A binder for this site on a SWIM-type domain-containing protein from Sulfolobaceae has to satisfy several kinds of chemistry at once. A β-strand offers backbone hydrogen bonds, nonpolar side chains lie along that strand and a neighbouring helix, and acidic and basic residues surround both. The binder is a 123-residue nanobody, numbered sequentially along its chain rather than by an antibody convention. All structures and binding effects described here are computed predictions, not measurements.

Target sequence: MSSNQTNRLLLKARRVVKEGRFVSLTLNDALFRIFIYIGRNNDYILNLNFCSCSFYIFNVVLRGKYDFCYHVLGLKYALEKDQITKIELYADDFKEILTEIYAYGKSLKLRRILNKVES

Starting nanobody: EVQLVESGGGLVQPGRSLTLSCAASGFSFSENIAGWYRQAPGKQRELVAAISSGGTIYADSVKGRFTISRDNAKNSIYLQMNSLRPEDTALYYCAKLATVTRNGRLKLVVLYWGQGTQVTVSS

Folding the sequences together gives this model.
Amino acid sequence: MSSNQTNRLLLKARRVVKEGRFVSLTLNDALFRIFIYIGRNNDYILNLNFCSCSFYIFNVVLRGKYDFCYHVLGLKYALEKDQITKIELYADDFKEILTEIYAYGKSLKLRRILNKVES
Amino acid sequence: EVQLVESGGGLVQPGRSLTLSCAASGFSFSENIAGWYRQAPGKQRELVAAISSGGTIYADSVKGRFTISRDNAKNSIYLQMNSLRPEDTALYYCAKLATVTRNGRLKLVVLYWGQGTQVTVSS
Repeated sequence: MSSNQTNRLLLKARRVVKEGRFVSLTLNDALFRIFIYIGRNNDYILNLNFCSCSFYIFNVVLRGKYDFCYHVLGLKYALEKDQITKIELYADDFKEILTEIYAYGKSLKLRRILNKVES
Repeated sequence: EVQLVESGGGLVQPGRSLTLSCAASGFSFSENIAGWYRQAPGKQRELVAAISSGGTIYADSVKGRFTISRDNAKNSIYLQMNSLRPEDTALYYCAKLATVTRNGRLKLVVLYWGQGTQVTVSS
């Protein structure tokens, strides 16, 4: 991955962190949590080593042209700056959000929760 | 399917007491945050009280007069309303809640509402 590619990803990563697109879902105050990137049309499940987005699958895993997607870089930056929206949920609501992402590519339930926080 | 059913509303004189009940199905109050909101005519819904495993919180306007409680065996929450005033007149809603923290600030967000039960306090 070239220095020009890295710089472009870093600039985009910093922009999406400022847009407040990183969420953590925590189950029952347990140590178990997942991170979600809120895209315009899709939600992506991710951590510091993986993203479910097509850029990561094709360009990092299959082709090996990139070391990360901008979502993974953004998550790292968001964690360092404490710019993550933390939602504590119980099992039924946690499962519903994951099911919606799996079935439809995004969770309307999650977006409704986030919209109420911004108001 | 989540359902919240309020009951116990009515017409009461100022200074009297009333107990609201909310029965839940599709989730357990013992495993969740729940609360009571109210909406007076022409006003926005406001939090009255909330309960979780970590304790209770109350709006300033009802502290010392209202008590929220939970009966896990009946999967129900209650709002004991004492020393009622005309300004307590409102439609009272049971709610299932979540907590959201952003930029170090904690907020309560309503996941599900009940249909509401009317409380009217008048002479």

The starting design engages the target mainly through CDR3. Binder T99 and T101 pair backbone to backbone with target E88 and K86, while V100 between them rests against target I87 and V117. Binder R102 and K107 reach the target's C-terminal end, V109 through Y112 follow its helix, and K96 forms a salt bridge with target D93. In CDR1, N32 lies against target Y90. Each mutant is compared with the working design, the best sequence up to that point, and all substitutions are in the binder.

Computationally, the mutant carrying R102S in CDR3 binds less favorably than the working design. The arginine hydrogen-bonds to target T85, lies against T85 and V117, and forms a salt bridge with E118. Serine has neither the reach nor the charge to do the same, which probably explains the loss, although the mutant yields no reliable model of the complex.

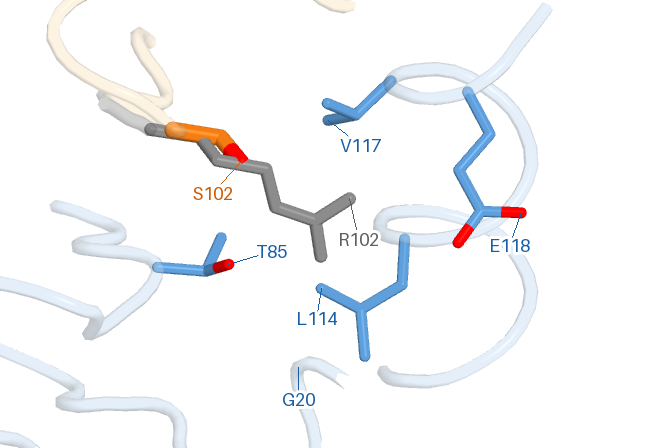
R102S is shown with the old side chain in gray, the new one in orange, and target residues, including T85, V117 and E118, in blue. Dashes in these pictures mark polar contacts in a single prediction; only those that persist from model to model count as bonds in the text.

The expectation for E31K, S52N, A98P and R102L together is weaker binding. Originally, binder E31 grazes target Y90, A98 grazes target E88 and L89, and S52 has no persistent contact. The mutant cannot be placed with confidence. Leucine lacks the polar group of R102, and proline could distort the pairing strand, but neither effect is isolated.

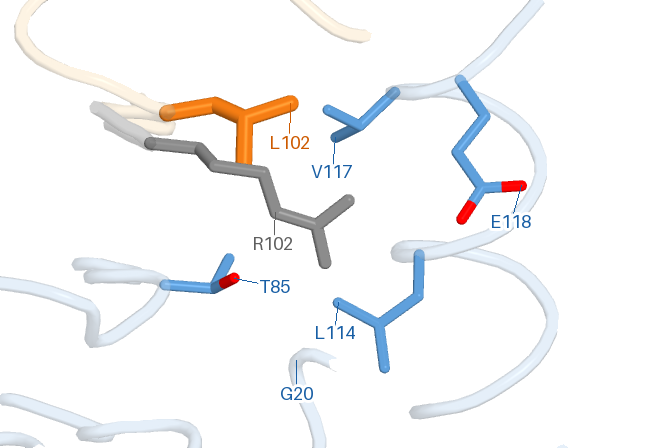
R102L is shown near target T85, V117 and E118.

For this binder, the combination of F27Y, R102E, V110T and Y112F is predicted to hinder binding. No dependable bound arrangement emerges. Glutamate at binder position 102 would face its former partner, target E118, with a like charge, and phenylalanine lacks the hydroxyl with which Y112 can bond to target K109. Binder F27 only brushes target D92 and V110 bonds to target K116 through its backbone, so those changes seem less likely causes.

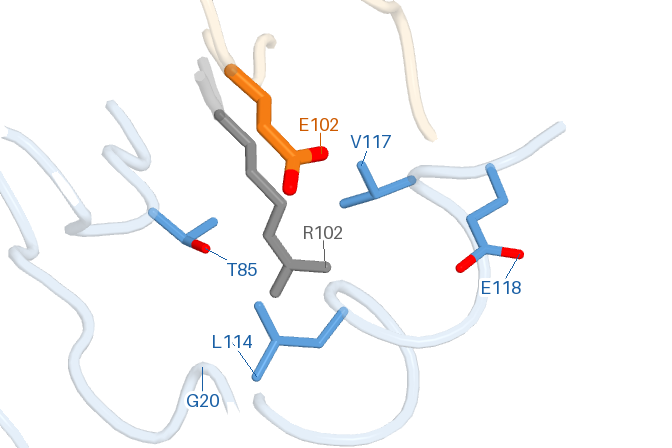
R102E is shown with target T85, V117 and E118.

After T99D in CDR3, the predicted affinity for the target is about the same. The backbone hydrogen bond to target E88 persists, as suits an interaction that needs no particular side chain. The aspartate sits close to the like charge of E88 without an evident net cost, and it is not retained.

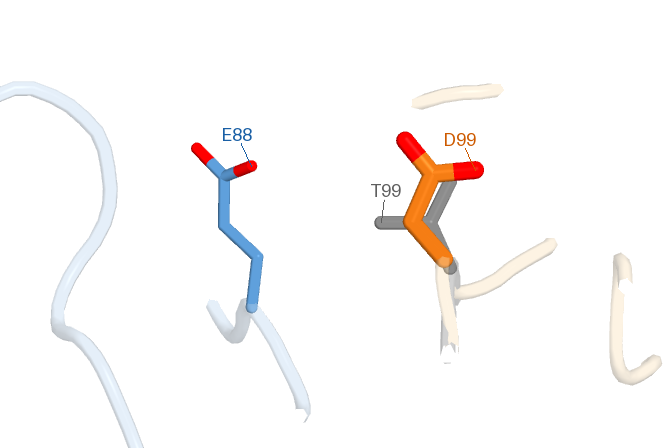
T99D is shown beside target E88.

Assessed for binding to the target, the G55E mutant is predicted to bind about as strongly as the working design. Neither residue at this CDR2 position holds a contact with the target. Binder V109 loses its packing against target I113, apparently with little consequence, and glycine stays.

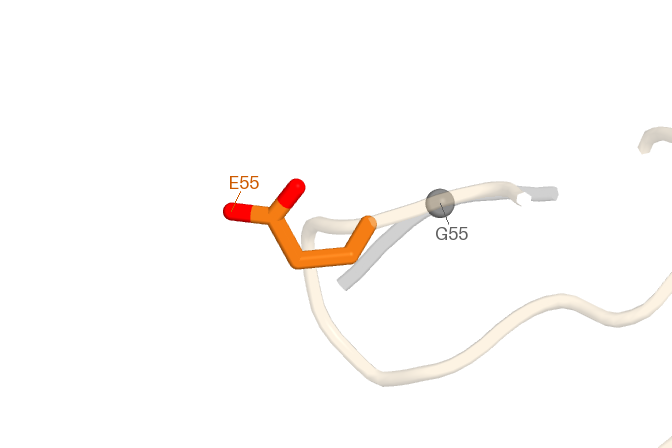
G55E is shown, with no target residue close enough to draw.

S28T in the binder is likely on par with the working design. Neither serine nor threonine engages the target steadily from this part of CDR1, so the added methyl group presumably has nothing to act on. The starting sequence remains the working design.

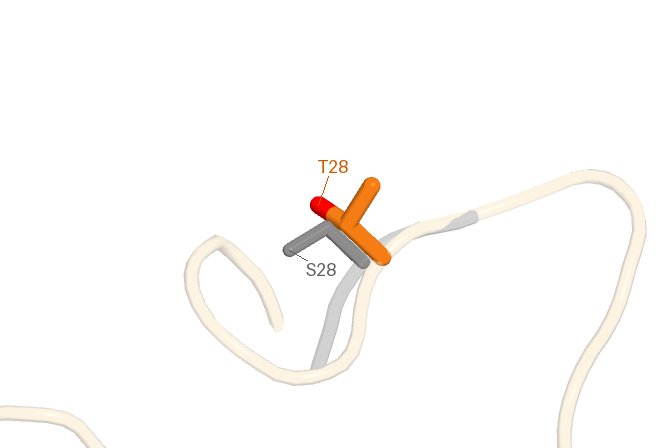
S28T is shown, with no target residue in drawing range.

In the calculations, the mutant carrying F27V, I33L, V109Y and L111D compares unfavorably with the working design. Binder F27 and I33 in CDR1 touch the target only lightly, whereas V109 and L111 in CDR3 both cover target I113, with V109 also against K116. Aspartate would bring a charge to this nonpolar patch, and tyrosine might crowd it. Without a trustworthy structure of the mutant, both explanations remain tentative.

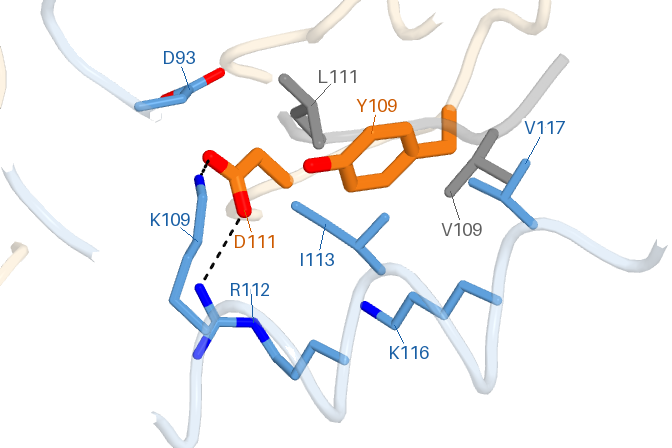
L111D and V109Y are shown with target K109, R112, I113 and K116.

Together, F27Y, K96I, V100I and R102N are expected to weaken binding. The set removes the positive charges that pair binder K96 with target D93 and binder R102 with target E118. It also enlarges V100, which sits against target I87 and V117, and the peripheral F27. The lost salt bridges are a plausible cause, but the mutant's position on the target is unresolved.

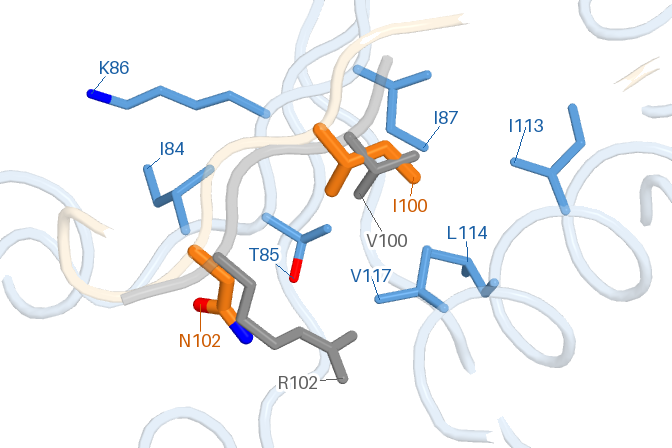
V100I and R102N are shown near target T85, I87 and V117.

Introducing V100D, T101R, N103V and L111V hinders modelled binding, and no convincing complex is obtained. Aspartate is poorly suited to the nonpolar surface of target I87 and V117, and valine shortens the side chain that meets target I113. Binder T101 pairs with target K86 through the backbone, where an arginine could add repulsion, while N103 has no stable contact to lose. The individual contributions cannot be separated.

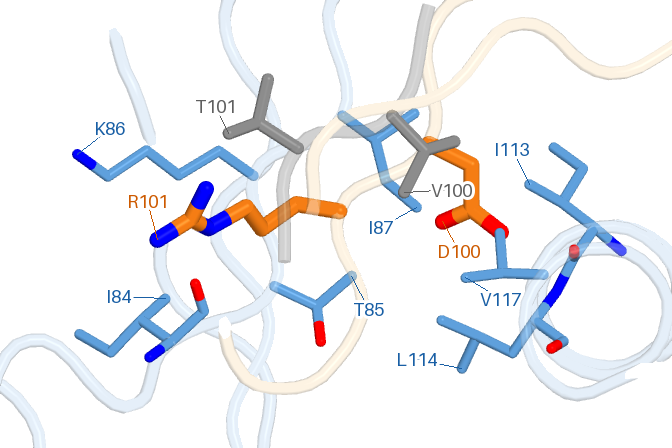
V100D and T101R are shown with the mutant laid onto the earlier design's pose, near target K86, I87 and V117.

After K107Q in CDR3, the computed affinity is higher. The lysine lies against target V117 and hydrogen-bonds to its backbone, whereas the glutamine makes the equivalent contacts with target E118. Its neighbours adjust as well. Binder R105 takes over the salt bridge with target E118 from R102 and bonds to the backbone of target S119, while R102 gains a hydrogen bond to the backbone of target V117. The benefit may come from this reorganized network around the target's C-terminus, where a neutral amide can both donate and accept hydrogen bonds. K107Q enters the working design.

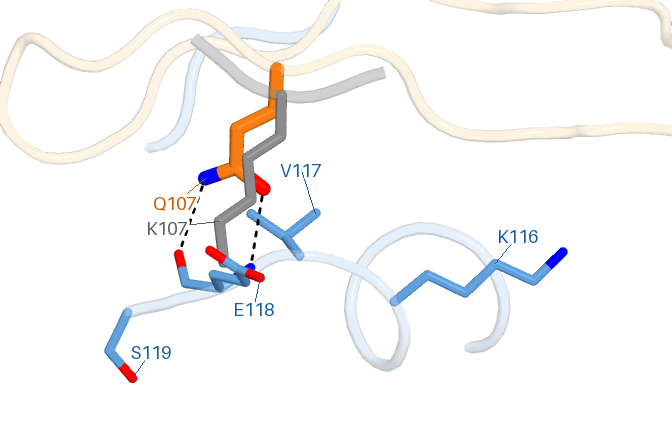
K107Q is shown with target K116, V117, E118 and S119.

When the T101E mutant is assessed, it is predicted to bind about as strongly as the working design. The glutamate preserves the backbone pairing with target K86 and adds packing against that residue, but it also approaches the like charge of target D82. These effects may offset each other, and threonine is kept.

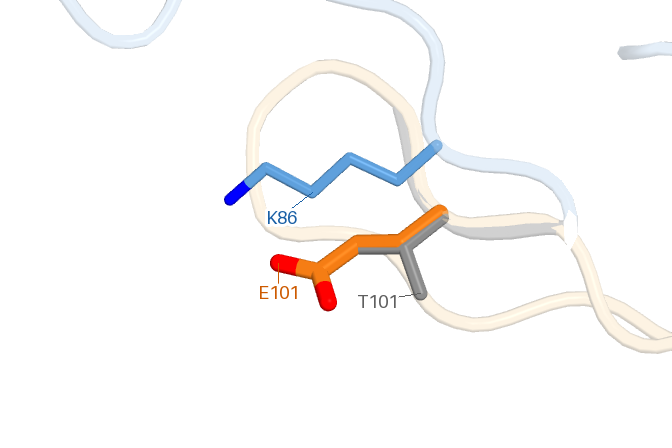
T101E is shown beside target K86.

I33L in CDR1 likely gives a better binder than the working design. Isoleucine and leucine both make only glancing contact with target Y90, so the contacts do not explain the gain. The same substitution appears in an earlier unfavorable combination, which shows that a group's outcome need not apply to each member. I33L is carried forward alongside K107Q.

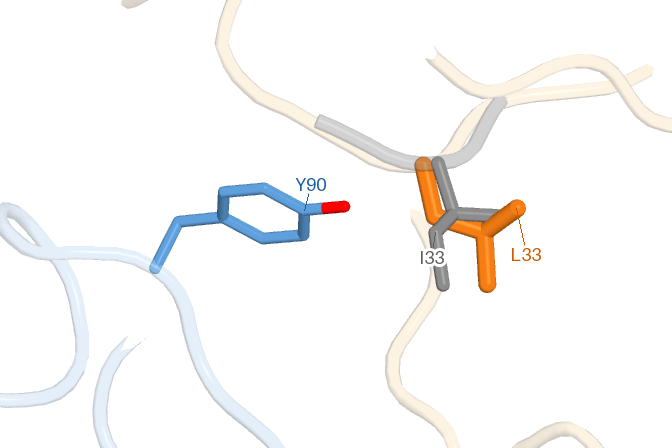
I33L is shown beside target Y90.

Computationally, the mutant carrying F29V, N32H, A34V and T56I binds comparably to the working design. Histidine keeps the contact of N32 with target Y90 and adds packing and a hydrogen bond to target D92. The other substituted positions have no lasting target contact before or after. Binder V109 meanwhile loses its contact with target I113, possibly cancelling a gain, and the set is not adopted.

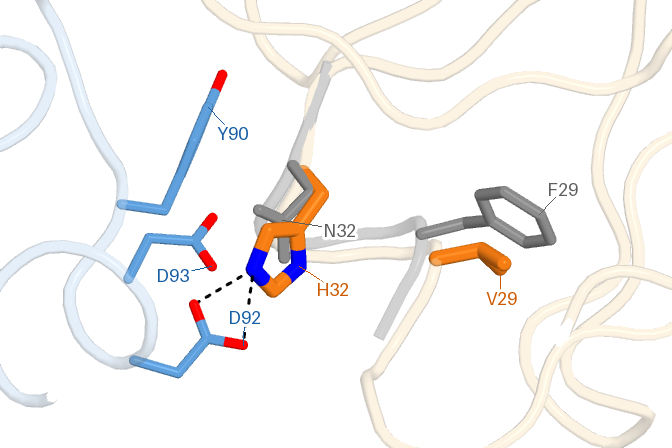
N32H and F29V are shown with target Y90, D92 and D93.

The expectation for A34V, G54R, A98V and L108F together is stronger binding. In CDR2, arginine replaces a glycine with no steady contact and forms a salt bridge with target E88, whose backbone already pairs with binder T99. In CDR3, valine turns the marginal contact of A98 into packing against target L89. Binder L33 now also settles against target Y90, while positions 34 and 108 remain without steady contacts. The new charge pair and fuller nonpolar packing along the strand are plausible sources of the gain, although no substitution can be credited alone. All four join the working design.

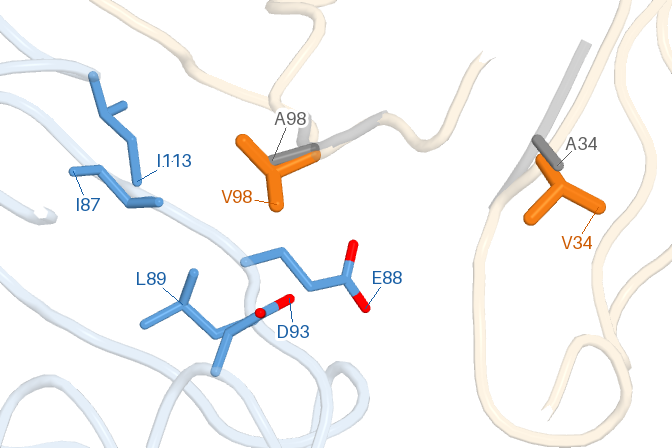
A98V and A34V are shown with target I87, E88 and L89.

For this binder, E31K, N32H, T56I and I57T are jointly neutral for predicted binding. Histidine again keeps target Y90 and bonds to target D92, and binder R54 gains a hydrogen bond to target N28. Position 31 only skims target Y90 with either charge, and positions 56 and 57 in CDR2 stay unengaged. The added hydrogen bonds may do little more than replace bonds to water. The working design is unchanged.

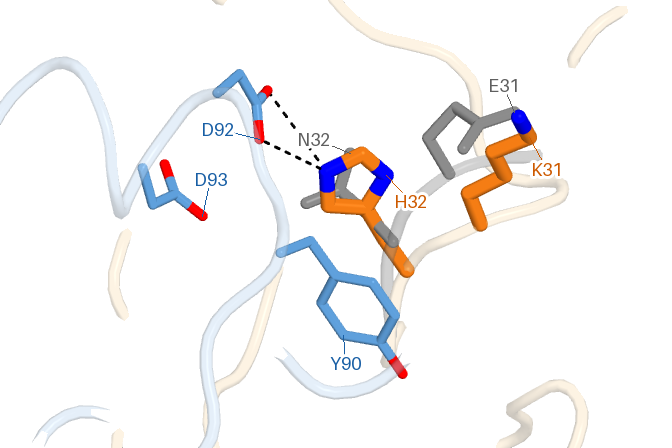
N32H and E31K are shown with target Y90, D92 and D93.

After S53D, the modelled affinity is essentially the same. Although this CDR2 position adjoins binder R54, neither serine nor aspartate makes a sustained contact with the target. The substitution is not carried forward.

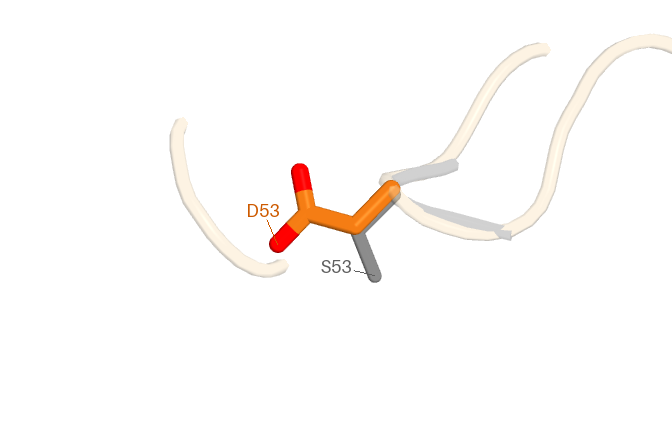
S53D is shown, with no target residue near enough to include.

Assessed against the target, the L111Y mutant is predicted to bind less strongly than the working design. Leucine rests on target I113, and the larger tyrosine extends that contact to target K109 and R112. However, binder Y112 loses its hydrogen bond to target K109, K96 loses a salt bridge with target D92, and L33 loses its packing against target Y90. The ring appears to gain local contact at the expense of the surrounding interface, so leucine stays.

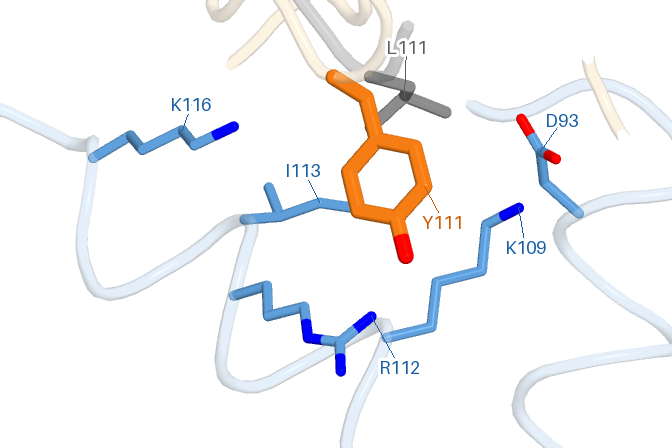
L111Y is shown with target K109, R112 and I113.

V100M in CDR3 likely gives a poorer binder than the working design. Methionine keeps target I87 and reaches T85 and L114, but gives up V117. Binder R102 and Q107 also lose their packing against target V117, and R102 exchanges its hydrogen bond to target T85 for one to the backbone of target L114. The longer side chain seems to displace the loop from a fit that compact valine allows, and it is not retained.

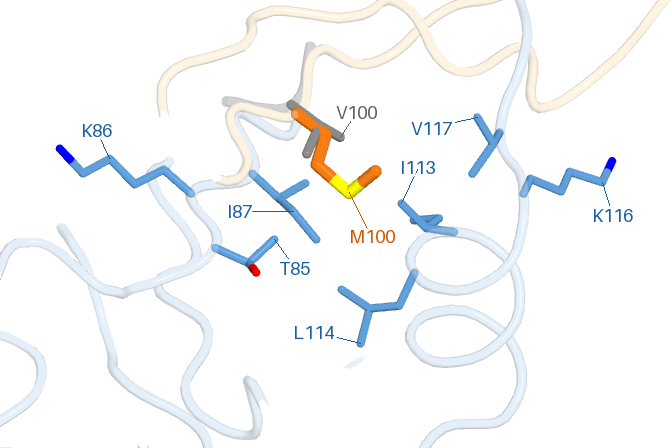
V100M is shown with target T85, I87, L114 and V117.

The best design overall carries I33L, A34V, G54R, A98V, K107Q and L108F. It is predicted to bind far better than the starting nanobody, and its interface is modelled with confidence.

Final nanobody: EVQLVESGGGLVQPGRSLTLSCAASGFSFSENLVGWYRQAPGKQRELVAAISSRGTIYADSVKGRFTISRDNAKNSIYLQMNSLRPEDTALYYCAKLVTVTRNGRLQFVVLYWGQGTQVTVSS

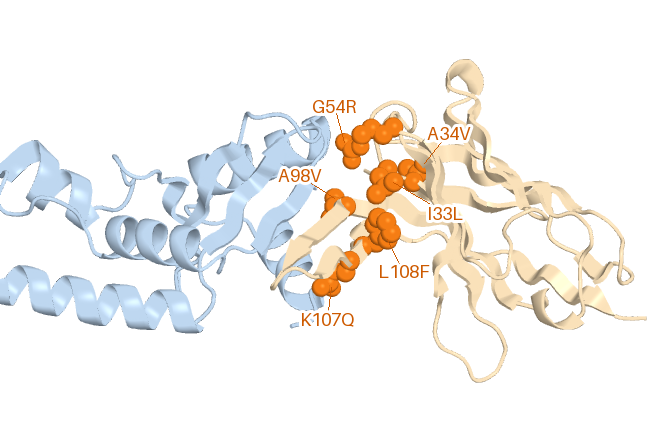
The whole final complex is shown with the target in pale blue, the binder in pale orange, and side chains that differ from the start as orange spheres.

For this target, the predictions favor a CDR3 that pairs with the strand at K86 and E88 and covers the adjacent nonpolar surface with aliphatic side chains. Binder positions 99 and 101 supply the backbone bonds, and each tolerates an acidic replacement. The preferred packing places binder V98 on target L89, V100 on target I87 and V117, V109 and L111 on target I113, and, from CDR1, N32 and L33 on target Y90. Around this core, the favored design meets target acids with basic residues, K96 at D92 and D93 and R54 at E88, although R54 and V98 are supported only as part of a group. The target's C-terminus is best served by binder R102, R105 and a neutral Q107, all hydrogen-bonding to its backbone.

The predictions argue against replacing binder R102, since every mutant lacking it fares worse, and against the added bulk of methionine at 100 or tyrosine at 111. Aspartate at either nonpolar position is also suspect, though tested only in combinations. Extra contacts alone do not ensure better predicted binding, and they are best avoided when they cost the interactions that already hold CDR3 against the strand and helix.